# A minibinder for a HotDog ACOT-type domain

The target is a HotDog ACOT-type domain-containing protein from the Terrabacteria group.

Target sequence: MSEARMLEIIFPANTNNLGTAFGGHILSLMDKAASIAAVRHCRKTVVTVSMDTVTFHVPIKVGDAVNLYAQVVKVGRTSMHIQVDVHKENLATAEQVLATSGRFVFVALDAEGKPTPVPPLDHVHD

Starting binder sequence: MLEKVKSFLKQFTKDFTGEYTIKISPEINDKGKPAKSAIIEYKPNPNQTLTYKMKFDEYGEPKEISMKRRFHN

Computed backbone of the complex, before any changes:
């Protein structure tokens, strides 16, 4: 399955003084989730070649859970396009909302670090 | 704003040691309010350039980010 899910709790160390999660921290989690989905698809080393466009829709606060979902939605010859959605959950109320989203492109690399073909996608998505 | 951009890069990239340039430009956002954008070119080694483009809201918080990596030969 060419997808990945991650669940994380936002701790104070990754927030500003107002308890808002750093955008860079959220972006790093998205890149990790996308890389796992890409590796699951191709079982090769991967590198991120683009992010287009990561949008921060609403703030994420300390103590929120973040549920990241990364899914390979399109493939080229050596490339994998991955949609990443980040839903925040207020653990006291169970409210969930899409907080951040983006489309990542990864390229598979061979042992010499050169782009190498990836498997086709086994169903149409989007 | 420059310090916010540097802080963001440190949060995202653990080993931010290559050459980089940052250009910050004024803009008017969708609400008609003053805001900023930034273009960062980062060369982690001579063979690669990463270009980040950032848009900030009227409060100086990141709203949109894109990146492209280019390989040089």
């Amino acid at each position: 399955m060419s997808e990945a899910r991650m669940l994380e709790i936002i701790f104070p160390a990754n927030t500003n003084n107002l308890g808002t999660a750093f955008g860079g921290h959220i972006l790093s989690l998205m890149d990790k989730a996308a890389s796992i989905a890409a590796v699951r698809h191709c079982r090769k080393t991967v590198v991120t070649v683009s992010m287009d466009t990561v949008t921060f829709h609403v703030p994420i606060k300390v103590g929120d859970a973040v549920n990241l979902y990364a899914q390979v939605v399109k493939v080229g010859r050596t490339s994998m396009h991955i949609q990443v959605d980040v839903h925040k959950e207020n653990l006291a109320t169970a409210e969930q909302v899409l907080a951040t989203s983006g489309r990542f492109v990864f390229v598979a690399l061979d042992a010499e670090g050169k782009p190498t073909p990836v498997p086709p996608l086994d169903h149409v998505h989007d | 704003m420059l310090e916010k951009v540097k802080s963001f890069l440190k949060q995202f990239t653990k080993d931010f040691t290559g050459e980089y340039t940052i250009k910050i430009s004024p803009e008017i956002n969708d609400k008609g309010k003053p805001a900023k954008s930034a273009i960062i070119e980062y060369k982690p080694n001579p063979n690669q350039t990463l270009t980040y483009k950032m848009k900030f809201d009227e409060y100086g918080e990141p709203k949109e980010i894109s990146m492209k990596r280019r390989f040089h030969n």

All structures and binding outcomes described here come from computation rather than measurement.

## The paired strands and the neighboring helices

In the first variant, the binder mutations S66→R + M67→L + R69→I are computed to be unfavorable. All lie in the binder's fourth strand, which pairs with the target through backbone hydrogen bonds. M67 lies along target residues T48 to M51, whereas branched leucine reaches only M51. I69 gives up arginine's contact with target V47 and its hydrogen bond to the T48 backbone. R66 gains packing against target D52 and T53, apparently too little to compensate.

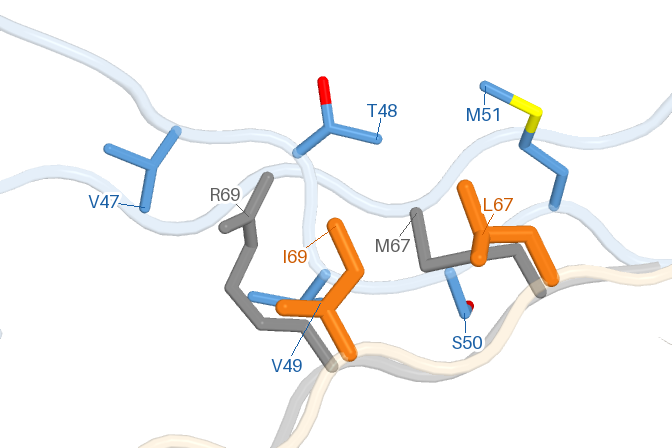
M67→L and R69→I beside target V47 to M51, with old side chains in gray, new ones in orange and target residues in blue. The close-ups each come from a single predicted structure, whose polar contacts are dashed; some don't hold up in repeat predictions, and the text doesn't count them.

K6→L + Q11→D + T13→L, in the binder's first helix, comes out far behind in the prediction, with no reliable bound arrangement. Of the original residues, only Q11 steadily touches the target, resting on F22 and G24 and hydrogen-bonding to the G24 backbone. Aspartate is shorter and lacks the amide donor, though the new leucines may also matter.

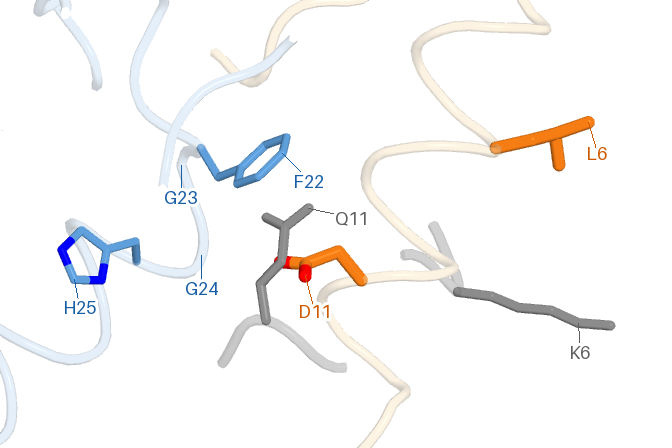
Q11→D and K6→L, overlaid on the earlier design's pose, with target F22 to H25.

K63→A + R69→K + F71→W underperforms in silico. Binder A63 keeps the backbone bond to target F56, which needs no particular side chain. K69 preserves the hydrogen bonds to target T48 and V49 but loses V47. Added packing, of W71 on target V49 and binder I65 on target V54, brings no net benefit.

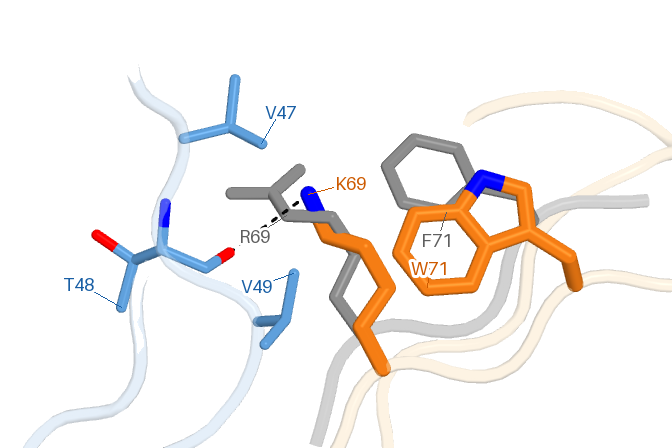
R69→K and F71→W beside target V47, T48 and V49.

With F12→L + E64→Y + M67→L, the modelled interface deteriorates sharply and the binder's placement becomes uncertain. In the current lead, the ring of binder F12 covers target L27, S28, D31 and M51, while E64 rests on target T53. Replacing both ring and methionine with leucine plausibly weakens the packing around M51 from two directions.

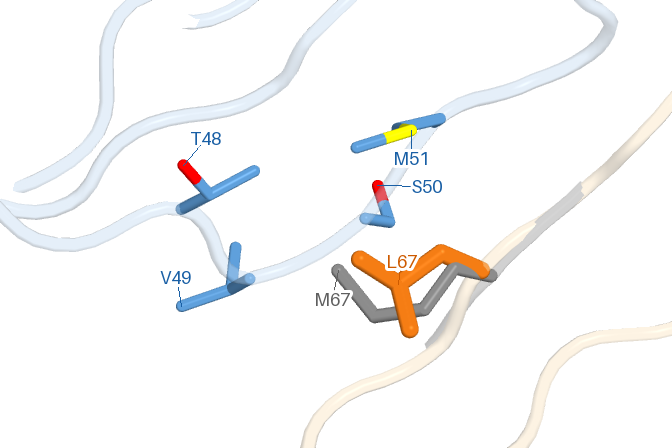
M67→L beside target T48 to M51.

F8→L + M67→E + R69→H is predicted to impair binding severely, and no dependable complex emerges. Binder F8 normally lies on target G23, G24 and L27, where the glycines let a flat ring approach the backbone closely. This variant removes that ring, puts a charge near target M51 and shortens residue 69, so the damage cannot be assigned to one site.

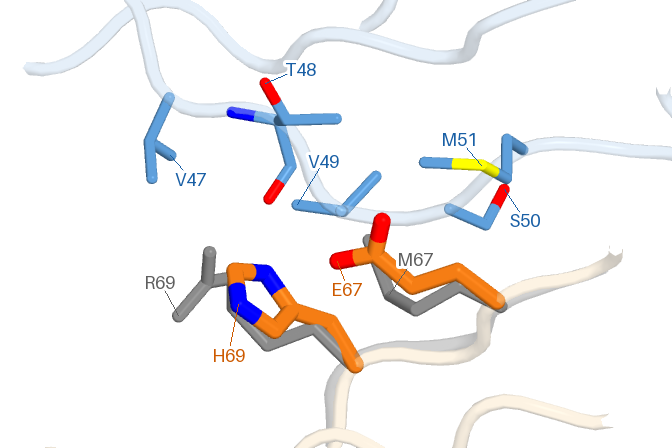
M67→E and R69→H beside target V47 to M51.

L2→E + F12→Y + I65→V comes out ahead in the prediction, and becomes the current lead. Binder Y12 covers the same target residues as phenylalanine while offering a hydroxyl to a partly polar patch that includes D31. V65 keeps the backbone bond to target V54 but withdraws from F56, which binder F8 now touches. E2 makes no lasting target contact. The hydroxyl or the repacking could explain the gain, but neither is tested alone.

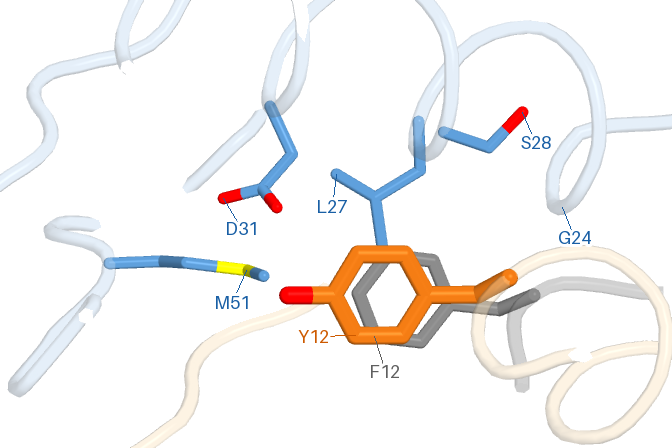
F12→Y among target G24, L27, S28, D31 and M51.

## The helix contact and the binder's supporting fold

T13→L + K36→Y + K53→Y is computed to be strongly unfavorable. None of these binder positions steadily touches the target, before or after. Yet binder F8 loses target L27 and F56, and Q11 loses its bond to target G24, while V65 picks up L27. The mutations may shift the helix indirectly. Both variants containing T13→L fare very poorly, although its own share is unknown.

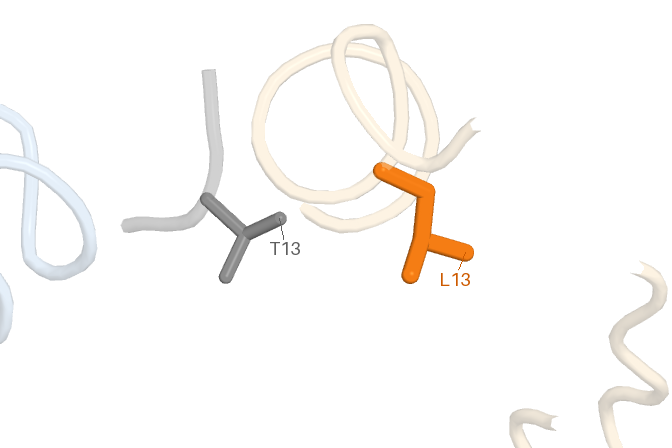
T13→L, with the old binder overlaid on the new pose and no target residue near enough to show.

Y12→N + K63→F + E64→V falls far behind the current lead in the prediction, leaving the binding geometry unresolved. Asparagine is polar but cannot supply a ring's broad surface against target L27 and M51. The other mutations alter the binder strand beside target F56 and T53 and may add to the loss.

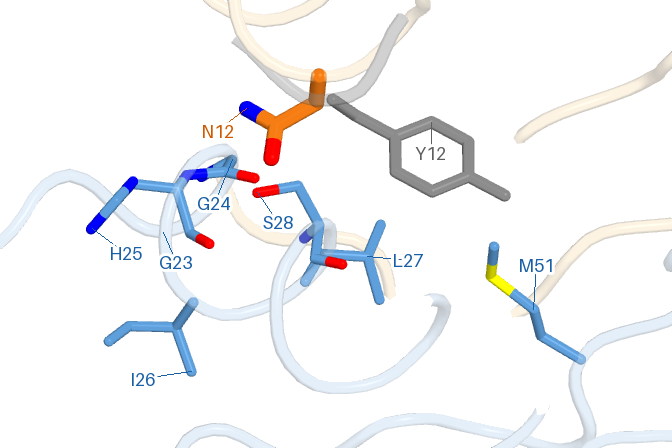
Y12→N, overlaid on the earlier design's pose, with target G23 to S28 and M51.

The modelled interface deteriorates greatly with Y12→M + K68→Y + R69→H. Binder M12 reaches target G24 and L27 but leaves S28, D31 and M51, suggesting that a flexible hydrophobic chain is a poor substitute for the ring. H69 keeps its hydrogen bonds but loses target V47, and Y68 only grazes the target, as lysine does. Binder F8 and M67 also shed some packing.

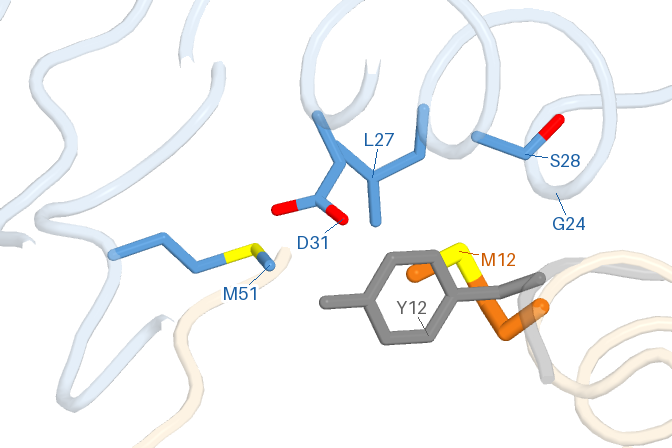
Y12→M among target G24, L27, S28, D31 and M51.

Q11→E + Y12→F + V65→I is predicted to impair binding. Binder F12 retains the ring's contacts, and I65 adds packing on target L27, V54 and F56. E11 still rests on target F22 and G24 but no longer hydrogen-bonds to the backbone. Its negative charge or the missing tyrosine hydroxyl may outweigh the added hydrophobic contact.

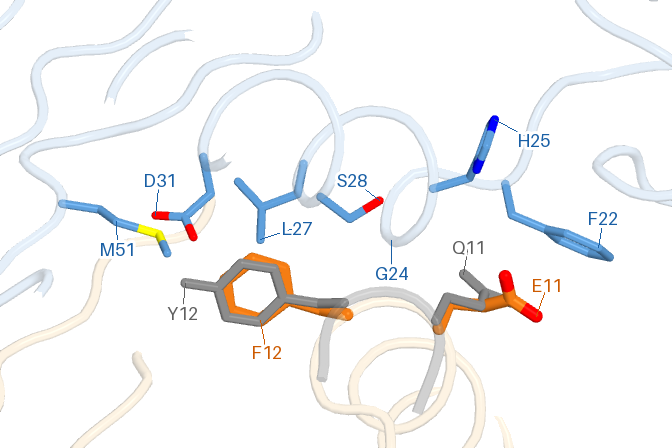
Y12→F and Q11→E beside target F22, G24, L27, S28, D31 and M51.

Q11→H + K63→A + R69→F also underperforms in silico. Binder H11 keeps its packing without the bond to target G24, although Y12 now touches that glycine. F69 holds on to target V49 but loses V47 and the bond to T48, and A63 again preserves backbone pairing. Rings at 11 and 69 thus reproduce only part of what the polar side chains do.

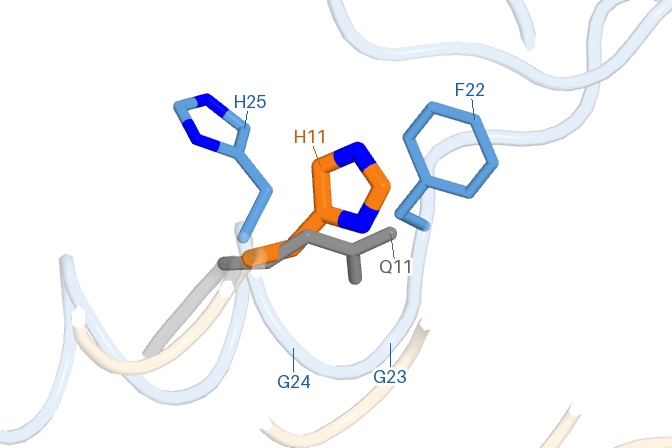
Q11→H beside target F22 to H25.

## The strand edge and its flanking side chains

F8→L + K68→E + R69→H is computed to be unfavorable. Binder L8 touches only target G24, giving up G23, L27 and F56. H69 loses target V47 and the T48 hydrogen bond, and binder M67 also slips off T48. E68 remains peripheral, while binder S66 gains target T53. Reduced coverage on both helix and strand is the likely cost.

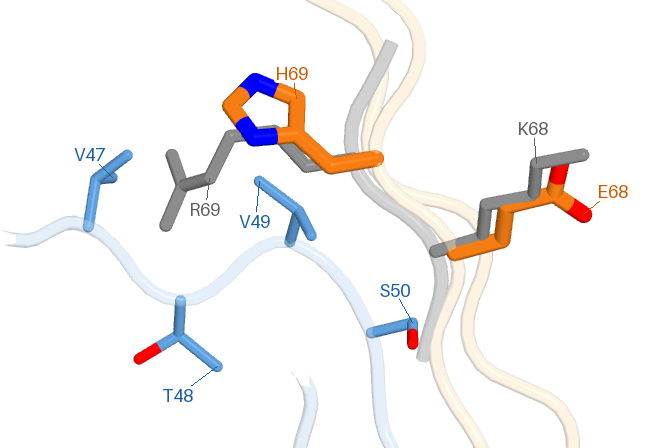
R69→H and K68→E beside target V47 to S50.

E61→T + E64→I + M67→R is predicted to impair binding heavily, with no well-defined complex. In the current lead, binder E61 only brushes target N16, and E64 lies on T53. Arginine at 67 has length but brings a charge to methionine's site beside target V49 and M51, a plausible mismatch.

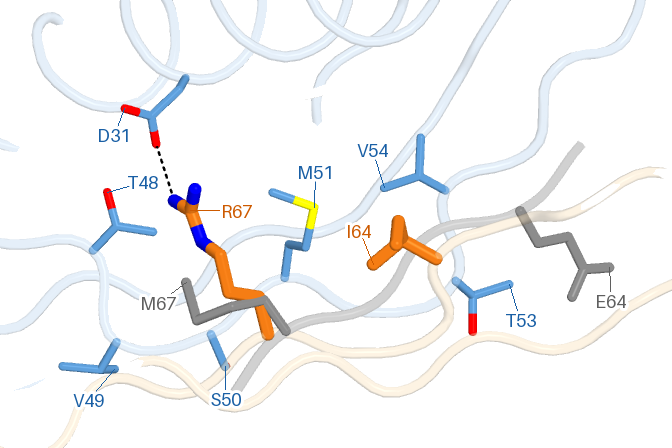
M67→R and E64→I with target D31, T48 to M51, T53 and V54.

Q11→S + Y12→F + V65→L comes out about level in the prediction, and the current lead stays. Binder S11 keeps only its packing on target G24, and F12 trades target D31 for G24. L65 adds packing on target L27 and V54, and binder S66 reaches target D52, which may offset the losses. Neither the glutamine's hydrogen bond nor the tyrosine's hydroxyl appears indispensable.

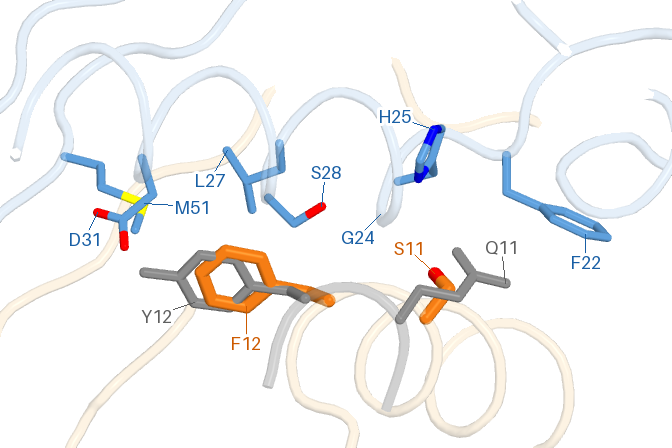
Y12→F and Q11→S beside target F22, G24, L27, S28, D31 and M51.

With F8→I + Y12→F + M67→H, the modelled interface deteriorates markedly. Binder I8 scarcely reaches the target helix, F12 keeps only target L27 and M51, and H67 loses target V49 and S50. Binder Q11 and P62 lose contacts too, despite gains at E64 and V65. Since F12 is tolerated in the previous variant, suspicion falls mainly on positions 8 and 67.

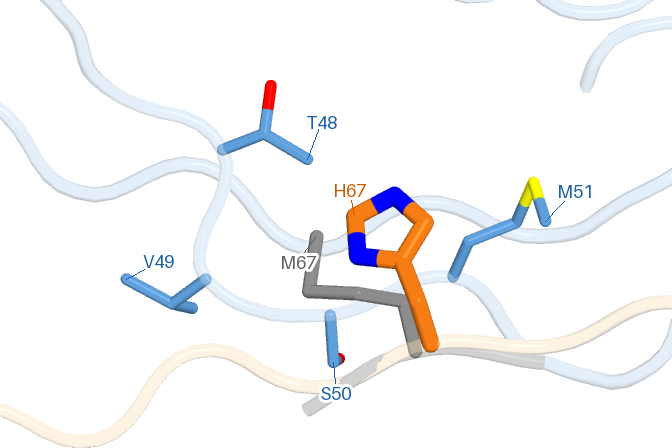
M67→H beside target T48 to M51.

F8→S + K63→V + R69→Y underperforms badly in silico, yielding no trustworthy placement. Serine is probably too small to cover target G23, G24 and L27, and tyrosine may not reproduce arginine's flexible reach to target V47 and T48. The effect of V63 cannot be separated from these.

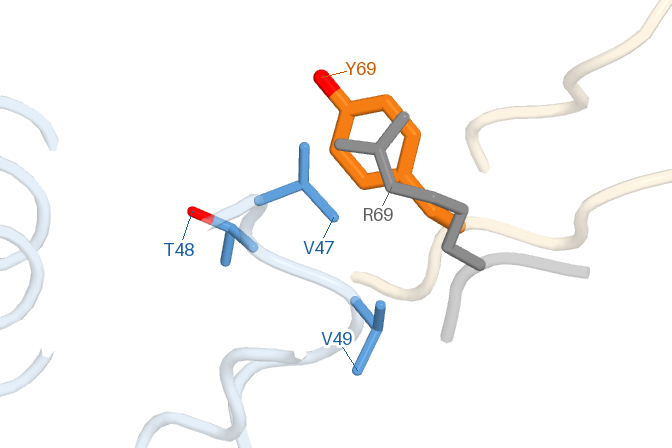
R69→Y beside target V47, T48 and V49.

Y12→A + V65→H + M67→A is computed to be highly unfavorable, again without a settled binding mode. The alanines remove both large binder side chains that meet target M51. Histidine brings polarity to position 65, where isoleucine and leucine can touch hydrophobic target L27 and V54.

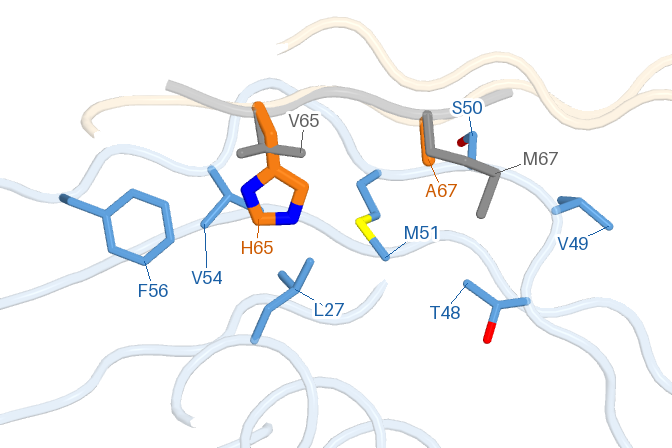
M67→A and V65→H, overlaid on the earlier design's pose, with target L27, T48 to M51, V54 and F56.

## The binder's framework

L9→M + K23→T + Y52→F outperforms the current lead in silico and replaces it. These residues, in the binder's first helix and first and third strands, make no steady target contact in either form. Binder F71 now packs on target V47, while F8 lets go of target F56 and M67 of target V49. These small shifts do not clearly explain the gain, which may arise within the binder's fold.

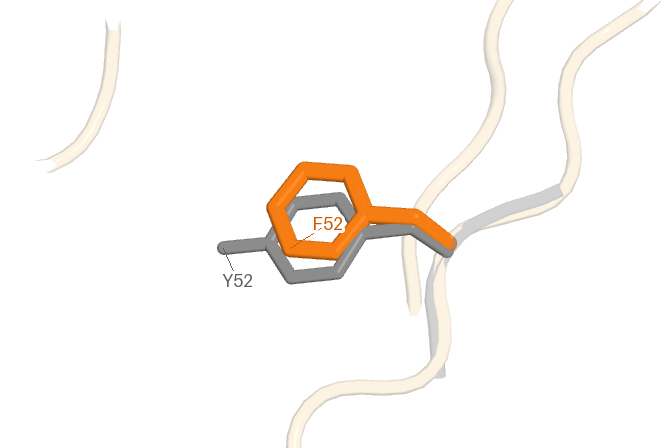
Y52→F in the binder, with no target residue near enough to show.

## The whole interface

The best design carries L2→E + L9→M + F12→Y + K23→T + Y52→F + I65→V and comes out far ahead of the start in the prediction. Its interface is modelled with confidence and includes a hydrogen bond from binder Y12 to target D31.

Final binder sequence: MEEKVKSFMKQYTKDFTGEYTITISPEINDKGKPAKSAIIEYKPNPNQTLTFKMKFDEYGEPKEVSMKRRFHN

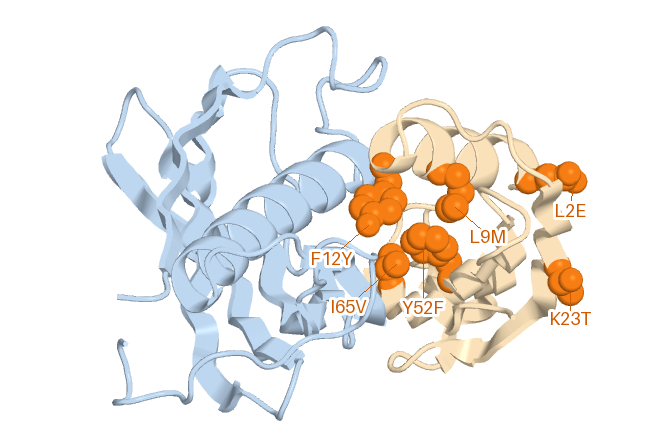
The final complex, with the target in pale blue, the binder in pale orange and side chains that differ from the start as orange spheres.

The predictions favor a binder that pairs its backbone with target V49, M51, V54 and F56, here through residues 69, 67, 65 and 63, while laying aromatic rings on the adjacent target helix. Phenylalanine suits binder position 8, over target G23, G24 and L27. Tyrosine suits position 12, between hydrophobic L27 and M51 and polar S28 and D31 on the target, with phenylalanine a workable alternative. Glutamine at 11 can bond to target G24, though serine is tolerated alongside other changes.

Along the binder strand, the predictions favor an aliphatic residue at 65, methionine at 67 against target T48, S50 and M51, and arginine at 69 reaching target V47 and the T48 backbone. Binder P62, E64 and F71 add packing on target F56, T53 and V47, respectively.

They argue against removing the ring at 8 or 12, placing an acid at 11, or replacing M67 or R69, although each such mutation is seen only in combination. Positions away from the target deserve equal care, since changes there can move predicted binding in either direction.